# Design review: a minibinder for a Cohnella hydrolase

The target was a putative metal-dependent hydrolase from Cohnella, possibly a single domain of it. Its binding site combined a cluster of histidines, several charged side chains and a rim of loops offering nonpolar surface and exposed backbone.

Target sequence: MSDLEQLKYPIGNFSYDENTAAEQRQTRIEELALTASRLREAIEGLNDGQLDTPYRPGGWTVRQVVHHVADASMNGLIRAKLALTEQQPLVKTFEENDWVKLQDSSLLPVEPSLKMLEGIHERMDALLRSLPPESFSLAFQHPVSGLNTLDRLVAYFAWHGKQHAAHITSLRQREGW

Starting binder, 63 residues: VPYADLTEEEQRAQGVAYLAEKRRRLRADGDEPDDDDDALNLFLNGDSGLKYTPEEIAEILSQ

A model of the two together, with the target as the first chain:
Amino acid sequence: MSDLEQLKYPIGNFSYDENTAAEQRQTRIEELALTASRLREAIEGLNDGQLDTPYRPGGWTVRQVVHHVADASMNGLIRAKLALTEQQPLVKTFEENDWVKLQDSSLLPVEPSLKMLEGIHERMDALLRSLPPESFSLAFQHPVSGLNTLDRLVAYFAWHGKQHAAHITSLRQREGW
Amino acid sequence: VPYADLTEEEQRAQGVAYLAEKRRRLRADGDEPDDDDDALNLFLNGDSGLKYTPEEIAEILSQ
Repeated sequence: MSDLEQLKYPIGNFSYDENTAAEQRQTRIEELALTASRLREAIEGLNDGQLDTPYRPGGWTVRQVVHHVADASMNGLIRAKLALTEQQPLVKTFEENDWVKLQDSSLLPVEPSLKMLEGIHERMDALLRSLPPESFSLAFQHPVSGLNTLDRLVAYFAWHGKQHAAHITSLRQREGW
Repeated sequence: VPYADLTEEEQRAQGVAYLAEKRRRLRADGDEPDDDDDALNLFLNGDSGLKYTPEEIAEILSQ
């Protein structure tokens, strides 16, 4: 694995086995619920200069990473509700690299997005815990990755939050912060 | 044509075109692509709901 790949994937690539999804579901729901607190802990005590440091050469700043996780989680909650209320609806992709360049991601303090994450993940946790097991087979269509069940979405976002927290904590380790 | 009415091959062709264009745009900005959208990650690990062929993956990565 190249040095760049180690920086981009500090906890490894996303991996999903549909045959074990049911056994891992509860653990993944618990991990997903920790997203906001993981991000708050990861950025604790950083000043603006540190927040505006790219997590890797050519990568997003820590500030942009935090706002991105909020945007991604917002899309995740929407997609979960679409899968539950429609018949395999086609969802729209979002252009994360374009979104993070907008002023609310590139310049804004992180607290608004940390508050968004708290609200989003509290609602997602309540929603997911309310569902009977068979609902986790309901799905949406993604125009690139294809069919995405609710189990896959839960697995993805449990990994996604940990991956981005690791981008920040790995940077702090490298820099001695 | 609605997405659901496409064949799997047609759906994959759209995904290939989308990801190839995304990589080309990011490289034109002088940076290594940021693949935080899980689509490319899913290709490399074979965890996509669409099963892209090795040739399709190579096409995307060649950009």

All structures, gains, losses and neutral effects here were computational estimates, not measurements. Each mutant was made from, and compared with, the best design so far, called the incumbent.

## The binder's helices and neighbouring loops

N45Q lengthened binder Asn45 in the second helix, which lay against target Asn13 and hydrogen-bonded to the Phe14 backbone. The predicted complex was about as tight as the incumbent's, so the starting design stayed. Glutamine kept the Asn13 contact but lost the hydrogen bond, suggesting that this bond contributed little.

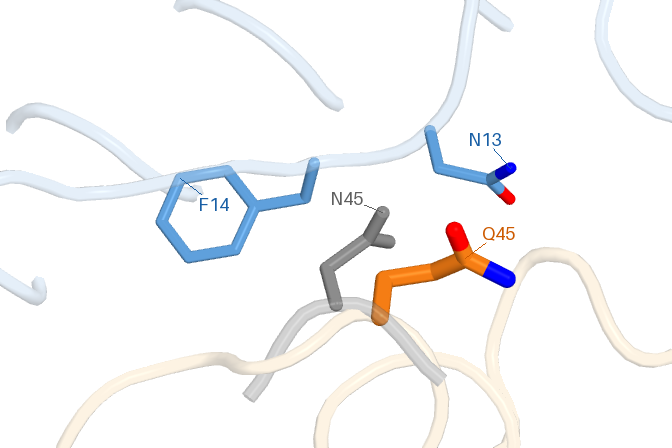
N45Q beside target Asn13 and Phe14, with the old side chain gray, the new one orange and target residues blue. Dashes in these pictures mark polar contacts in a single prediction; the text counts only contacts that most of the models share.

R25H+D37H changed first-helix Arg25, salt-bridged to target Asp98, and loop residue Asp37, whose backbone bonded to target Glu96 despite their like charges. The pair was expected to lower affinity sharply and was dropped. No reliable binding mode emerged. Losing the salt bridge may have mattered, but the two mutations could not be separated.

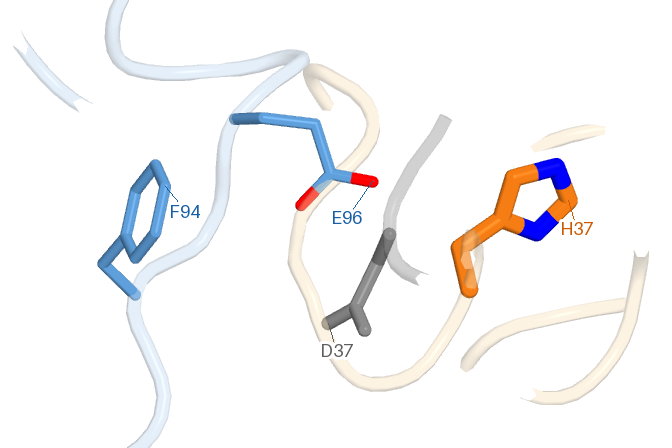
D37H, laid onto the earlier design's pose, near target Phe94 and Glu96.

K22N+L50S replaced first-helix Lys22, paired with target Glu96, and loop residue Leu50, which rested on target Ser145 and Gly146. With both introduced, modelled binding was greatly weakened, and neither was kept. The binder could not be placed with confidence, plausibly because a complementary charge and a nonpolar contact were removed together.

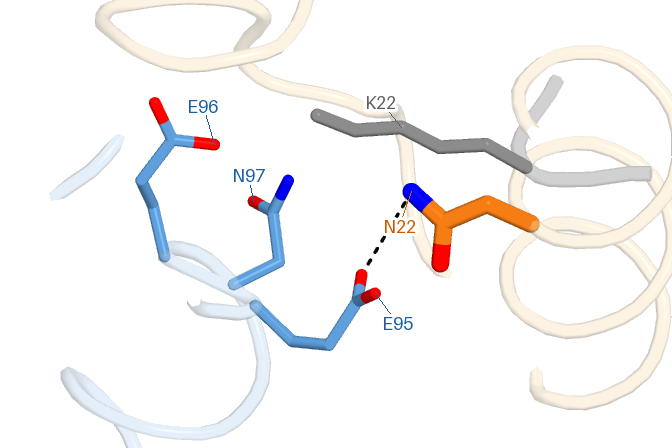
K22N near target Glu95, Glu96 and Asn97.

L19K put a charge on first-helix Leu19, which touched target Val144. The complex was predicted to be far looser than the incumbent's, so leucine stayed. Its geometry was uncertain, but lysine probably made a poor partner for valine's nonpolar side chain.

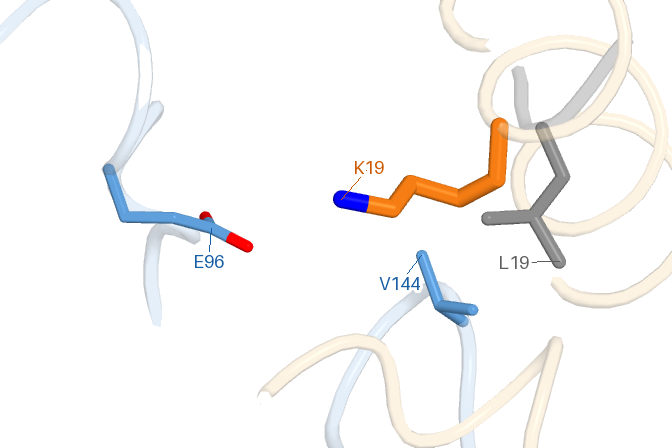
L19K near target Glu96 and Val144.

D36R+Y52Q altered two loop residues: Asp36 hydrogen-bonded to target His68, His160 and His164, and Tyr52 to the target's Val144 backbone. The mutations were expected to reduce affinity severely and were discarded. No dependable structure resulted. A long, positive arginine seemed ill suited to histidines that had held a small carboxylate, although Y52Q may have shared the blame.

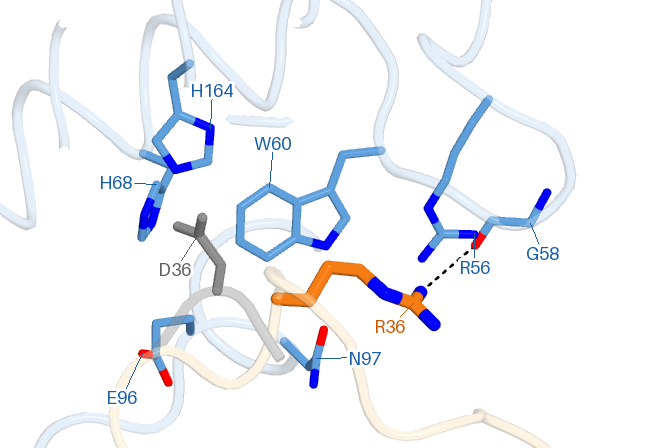
D36R with surrounding target residues, including Trp60, His68 and His164.

## The binder's N-terminal loop

Y3W enlarged binder Tyr3, which sat against target Leu90, Gln141 and Pro143. When it was introduced, predicted binding improved, and this mutant became the incumbent. Tryptophan kept those partners and added a hydrogen bond to the Pro143 backbone. Its broader ring probably covered this largely nonpolar patch better.

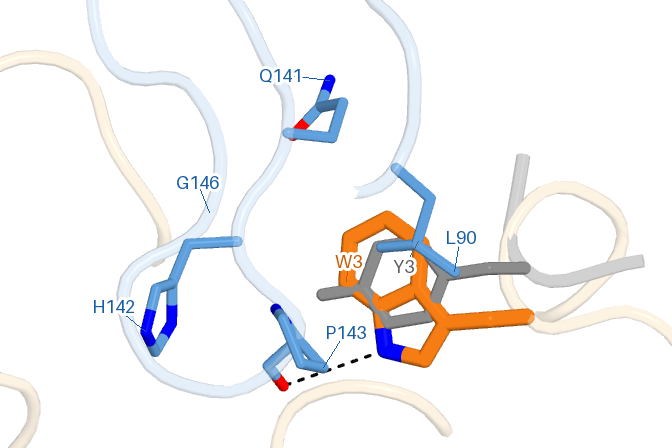
Y3W beside target Leu90, Gln141 and Pro143.

## The binder's acidic loop

D31E+D34E lengthened Asp31, which only grazed target Gly58, and Asp34, which bonded to target Tyr55 and Arg56. The modelled complex was tighter than the incumbent's, and both mutations were carried forward. Glu31 formed a salt bridge with target Lys101. Glu34 kept its partners, leaned on target Tyr55 and Trp60, and bonded through its backbone to Asn97. Extra reach with unchanged charge probably helped, though neither mutation was tested alone.

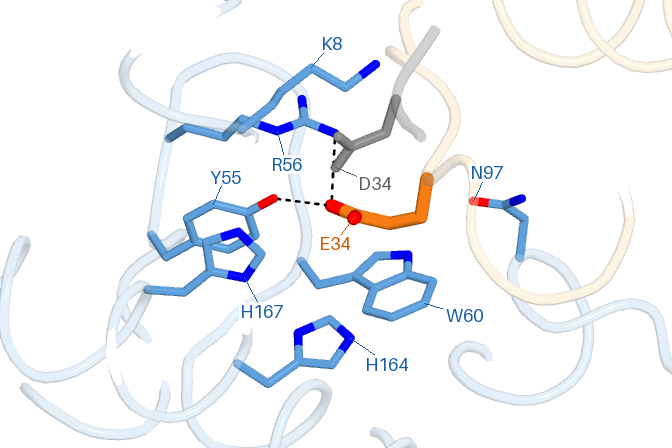
D34E among target Tyr55, Arg56, Trp60 and Asn97.

D35V removed the charge of Asp35, which formed a salt bridge with target Lys8. It was expected to leave affinity essentially intact and was not adopted. Valine nestled against target Lys8, Tyr9, Trp159, Gln163 and His167, while binder Asp38 took over the bridge. These gains may have offset the salt bridges lost here and elsewhere.

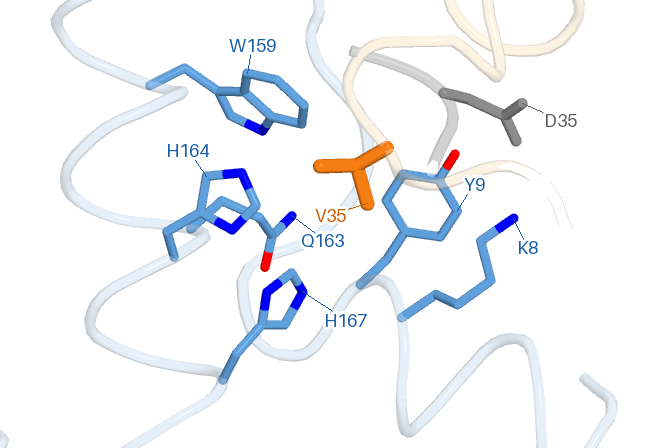
D35V near target Lys8, Tyr9, Trp159, Gln163 and His167.

P33D+D37S changed Pro33, whose backbone bonded to target Lys8 and Arg56, and Asp37, which by now paired with target Arg79 and bonded to Phe94 and His142. With both introduced, computed binding weakened, and the incumbent stood. Asp33 kept only the Lys8 bond, and Ser37 found no lasting partner. Losing either aspartate's network or proline's rigidity could have been responsible.

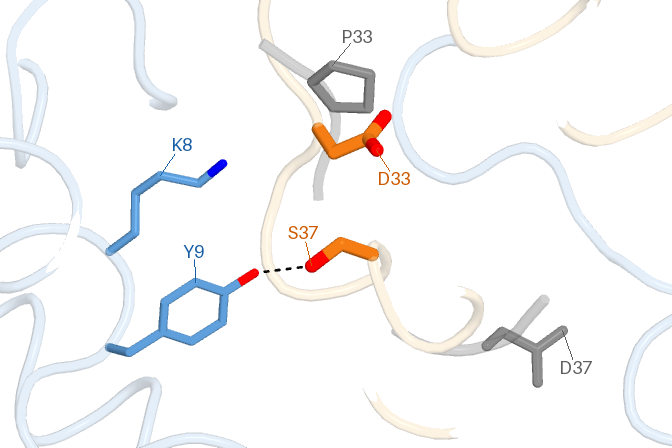
P33D+D37S, with the old binder laid onto the new pose and target Lys8 and Tyr9 drawn.

E32D+D35E shortened Glu32, which contacted target Leu4, Lys8, Arg56 and Gly58, and lengthened Asp35, another partner of Lys8. The complex was predicted to be looser, and the pair was set aside. The binder shifted: Asp32 paired with target Lys8 and Arg56, while Glu35 turned to Tyr55, Arg56 and Trp60. Backbone hydrogen bonds at binder positions 32 and 33 vanished, suggesting that preserving charge could not substitute for loop geometry.

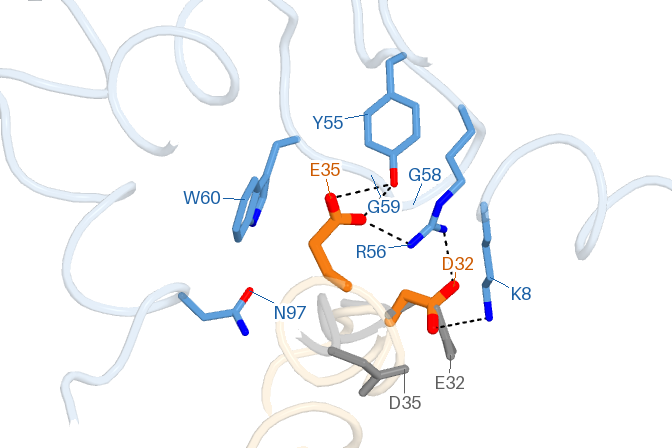
E32D+D35E near target Lys8, Tyr55, Arg56 and Trp60.

E32A+D47Q truncated that same Glu32 and replaced Asp47, which only brushed target Arg152 from a later loop. The pair was expected to lower affinity greatly and was rejected. Ala32 had no stable contact, whereas Gln47 reached target Ser15, Tyr16 and Arg152. Losing the glutamate's contacts was a plausible cost, but a penalty from glutamine could not be excluded.

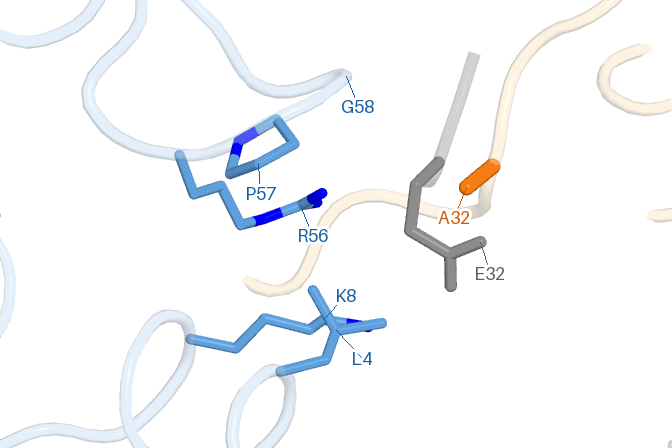
E32A near target Leu4, Lys8, Arg56 and Gly58.

## The target's Val144 loop and the surrounding site

F43V+G49W changed second-helix Phe43, which had no persistent target contact, and loop residue Gly49, which skimmed target Ser145, Leu147 and Arg152. With both introduced, predicted binding improved, giving a new incumbent. Trp49 lay across target Gly146 and Leu147 and bonded backbone to backbone with Ser145, while Val43 just reached target Val144. The new aromatic packing offered a plausible explanation, although the gain belonged to the pair.

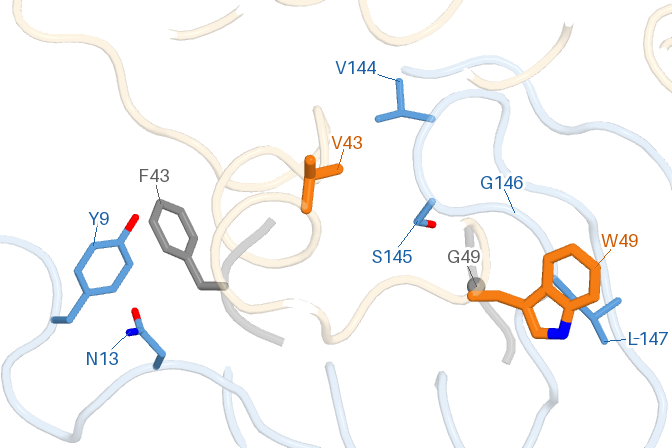
F43V+G49W beside target Val144, Ser145, Gly146 and Leu147.

K22R+D47Q replaced Lys22, now bridging target Glu95 and Glu96, and Asp47, whose backbone bonded to target Arg152. The computed complex was far looser, so the incumbent remained. No trustworthy arrangement was found. Arginine retained the positive charge, leaving its shape or the loss of the binder's acid near Arg152 as possible causes.

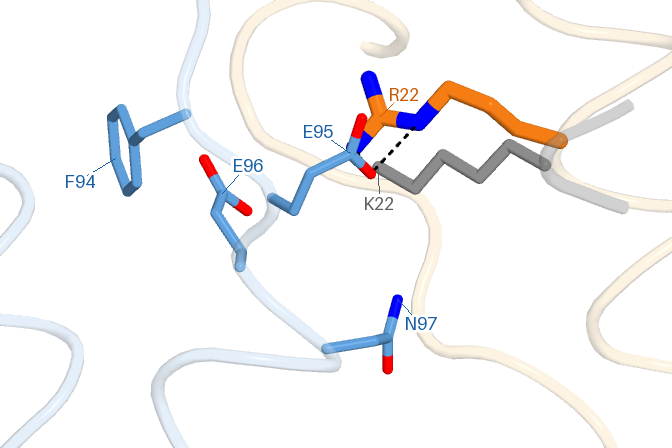
K22R near target Phe94, Glu95, Glu96 and Asn97.

A39T enlarged loop residue Ala39, which touched target Val144. It was expected to cut affinity sharply and was not retained. Threonine contacted both Val144 and target His142, but binder Glu32, Pro33 and Glu34 lost hydrogen bonds. The branched side chain may have nudged the acidic loop out of place.

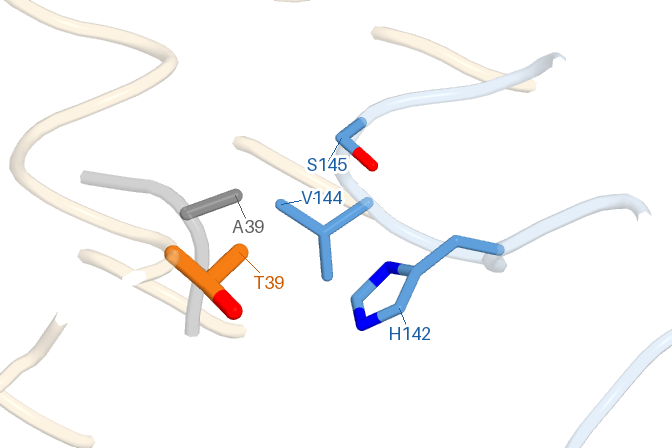
A39T beside target His142, Val144 and Ser145.

L50A trimmed Leu50, which covered target Ser145 and Gly146 and shared a backbone hydrogen bond with Ser145. On its introduction, modelled binding was greatly weakened, and leucine stayed. Alanine held none of these contacts, suggesting that the larger side chain also kept the backbone seated. This was consistent with the earlier mutant containing L50S.

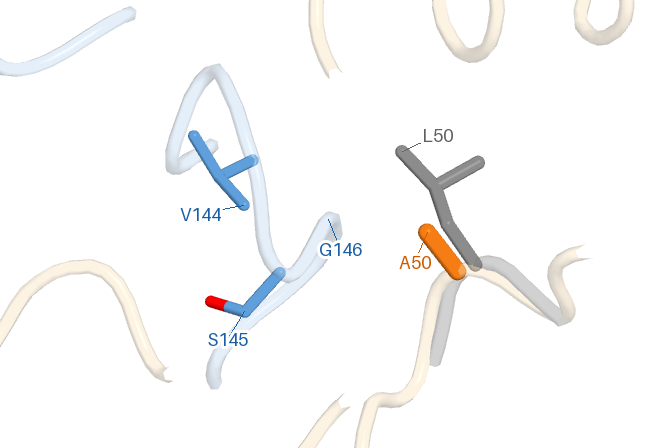
L50A beside target Val144, Ser145 and Gly146.

W3Y+D47Q reverted Trp3, on target Leu90, Gln141 and Pro143, and replaced Asp47 beside target Arg152. The predicted complex was far looser than the incumbent's, and the pair was dropped. Tyr3 lost Gln141 but bonded to the Pro143 backbone, while Gln47 added target Ser15 and Tyr16. The smaller ring may have cost packing. However, every mutant containing D47Q fared much worse, casting suspicion on a mutation never tested alone.

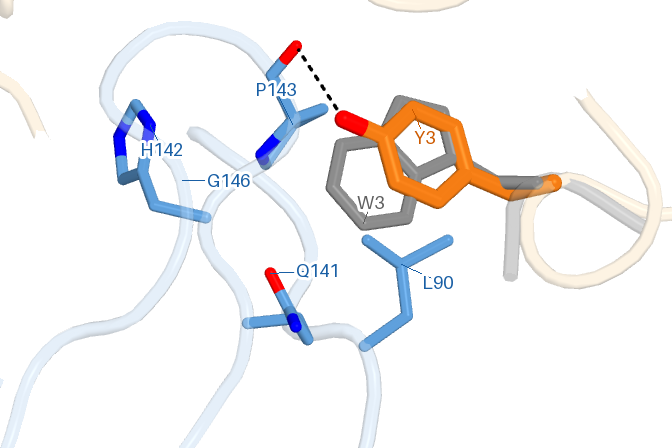
W3Y beside target Leu90, Gln141 and Pro143.

## The target's Lys8 and Tyr9

D35H replaced binder Asp35, which paired with target Lys8 and hydrogen-bonded to Tyr9. It was expected to lower affinity severely and was discarded. Histidine moved onto target Tyr55, and binder Glu34 lost its hold on Tyr55 and Trp60. Because valine had been tolerated in an earlier incumbent, displacement of Glu34 seemed a likelier cause than loss of charge alone.

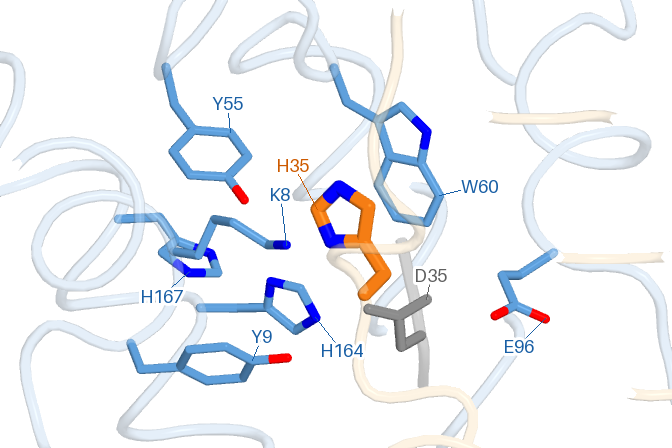
D35H among target Lys8, Tyr9, Tyr55 and Trp60.

## The whole interface

The best design carried Y3W+D31E+D34E+F43V+G49W. It was predicted to bind far better than the start, with a confidently modelled interface.

Final binder: VPWADLTEEEQRAQGVAYLAEKRRRLRADGEEPEDDDDALNLVLNGDSWLKYTPEEIAEILSQ

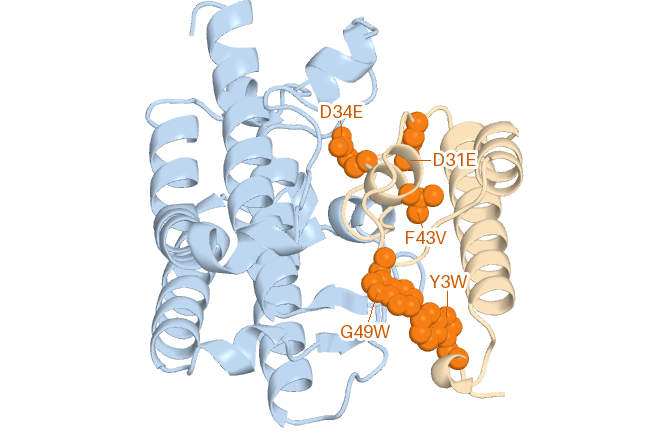
The final complex, with the target pale blue, the binder pale orange and side chains that differ from the start as orange spheres.

The predictions favored a precisely shaped acidic loop on the binder: Asp36 at the target's histidines, Asp37 at Arg79, and glutamates at positions 31 and 34 reaching target Lys101 and Arg56. Binder Glu32 and Pro33 supplied backbone bonds, while Lys22 and Arg25 complemented target Glu95, Glu96 and Asp98. Along the target's Gln141 to Leu147 stretch, the favored binder had tryptophans at positions 3 and 49, the latter tested only with Val43, leucines at 19 and 50, and a small alanine at 39.

The clearest changes to avoid in the binder were lysine at position 19, histidine at 35, threonine at 39 and a shortened side chain at 50. Paired mutations also argued, less directly, against disturbing Glu32, Asp36, Asp37 or Asp47. Overall, the predictions favored added reach and packing where the acidic loop kept its hold on the target.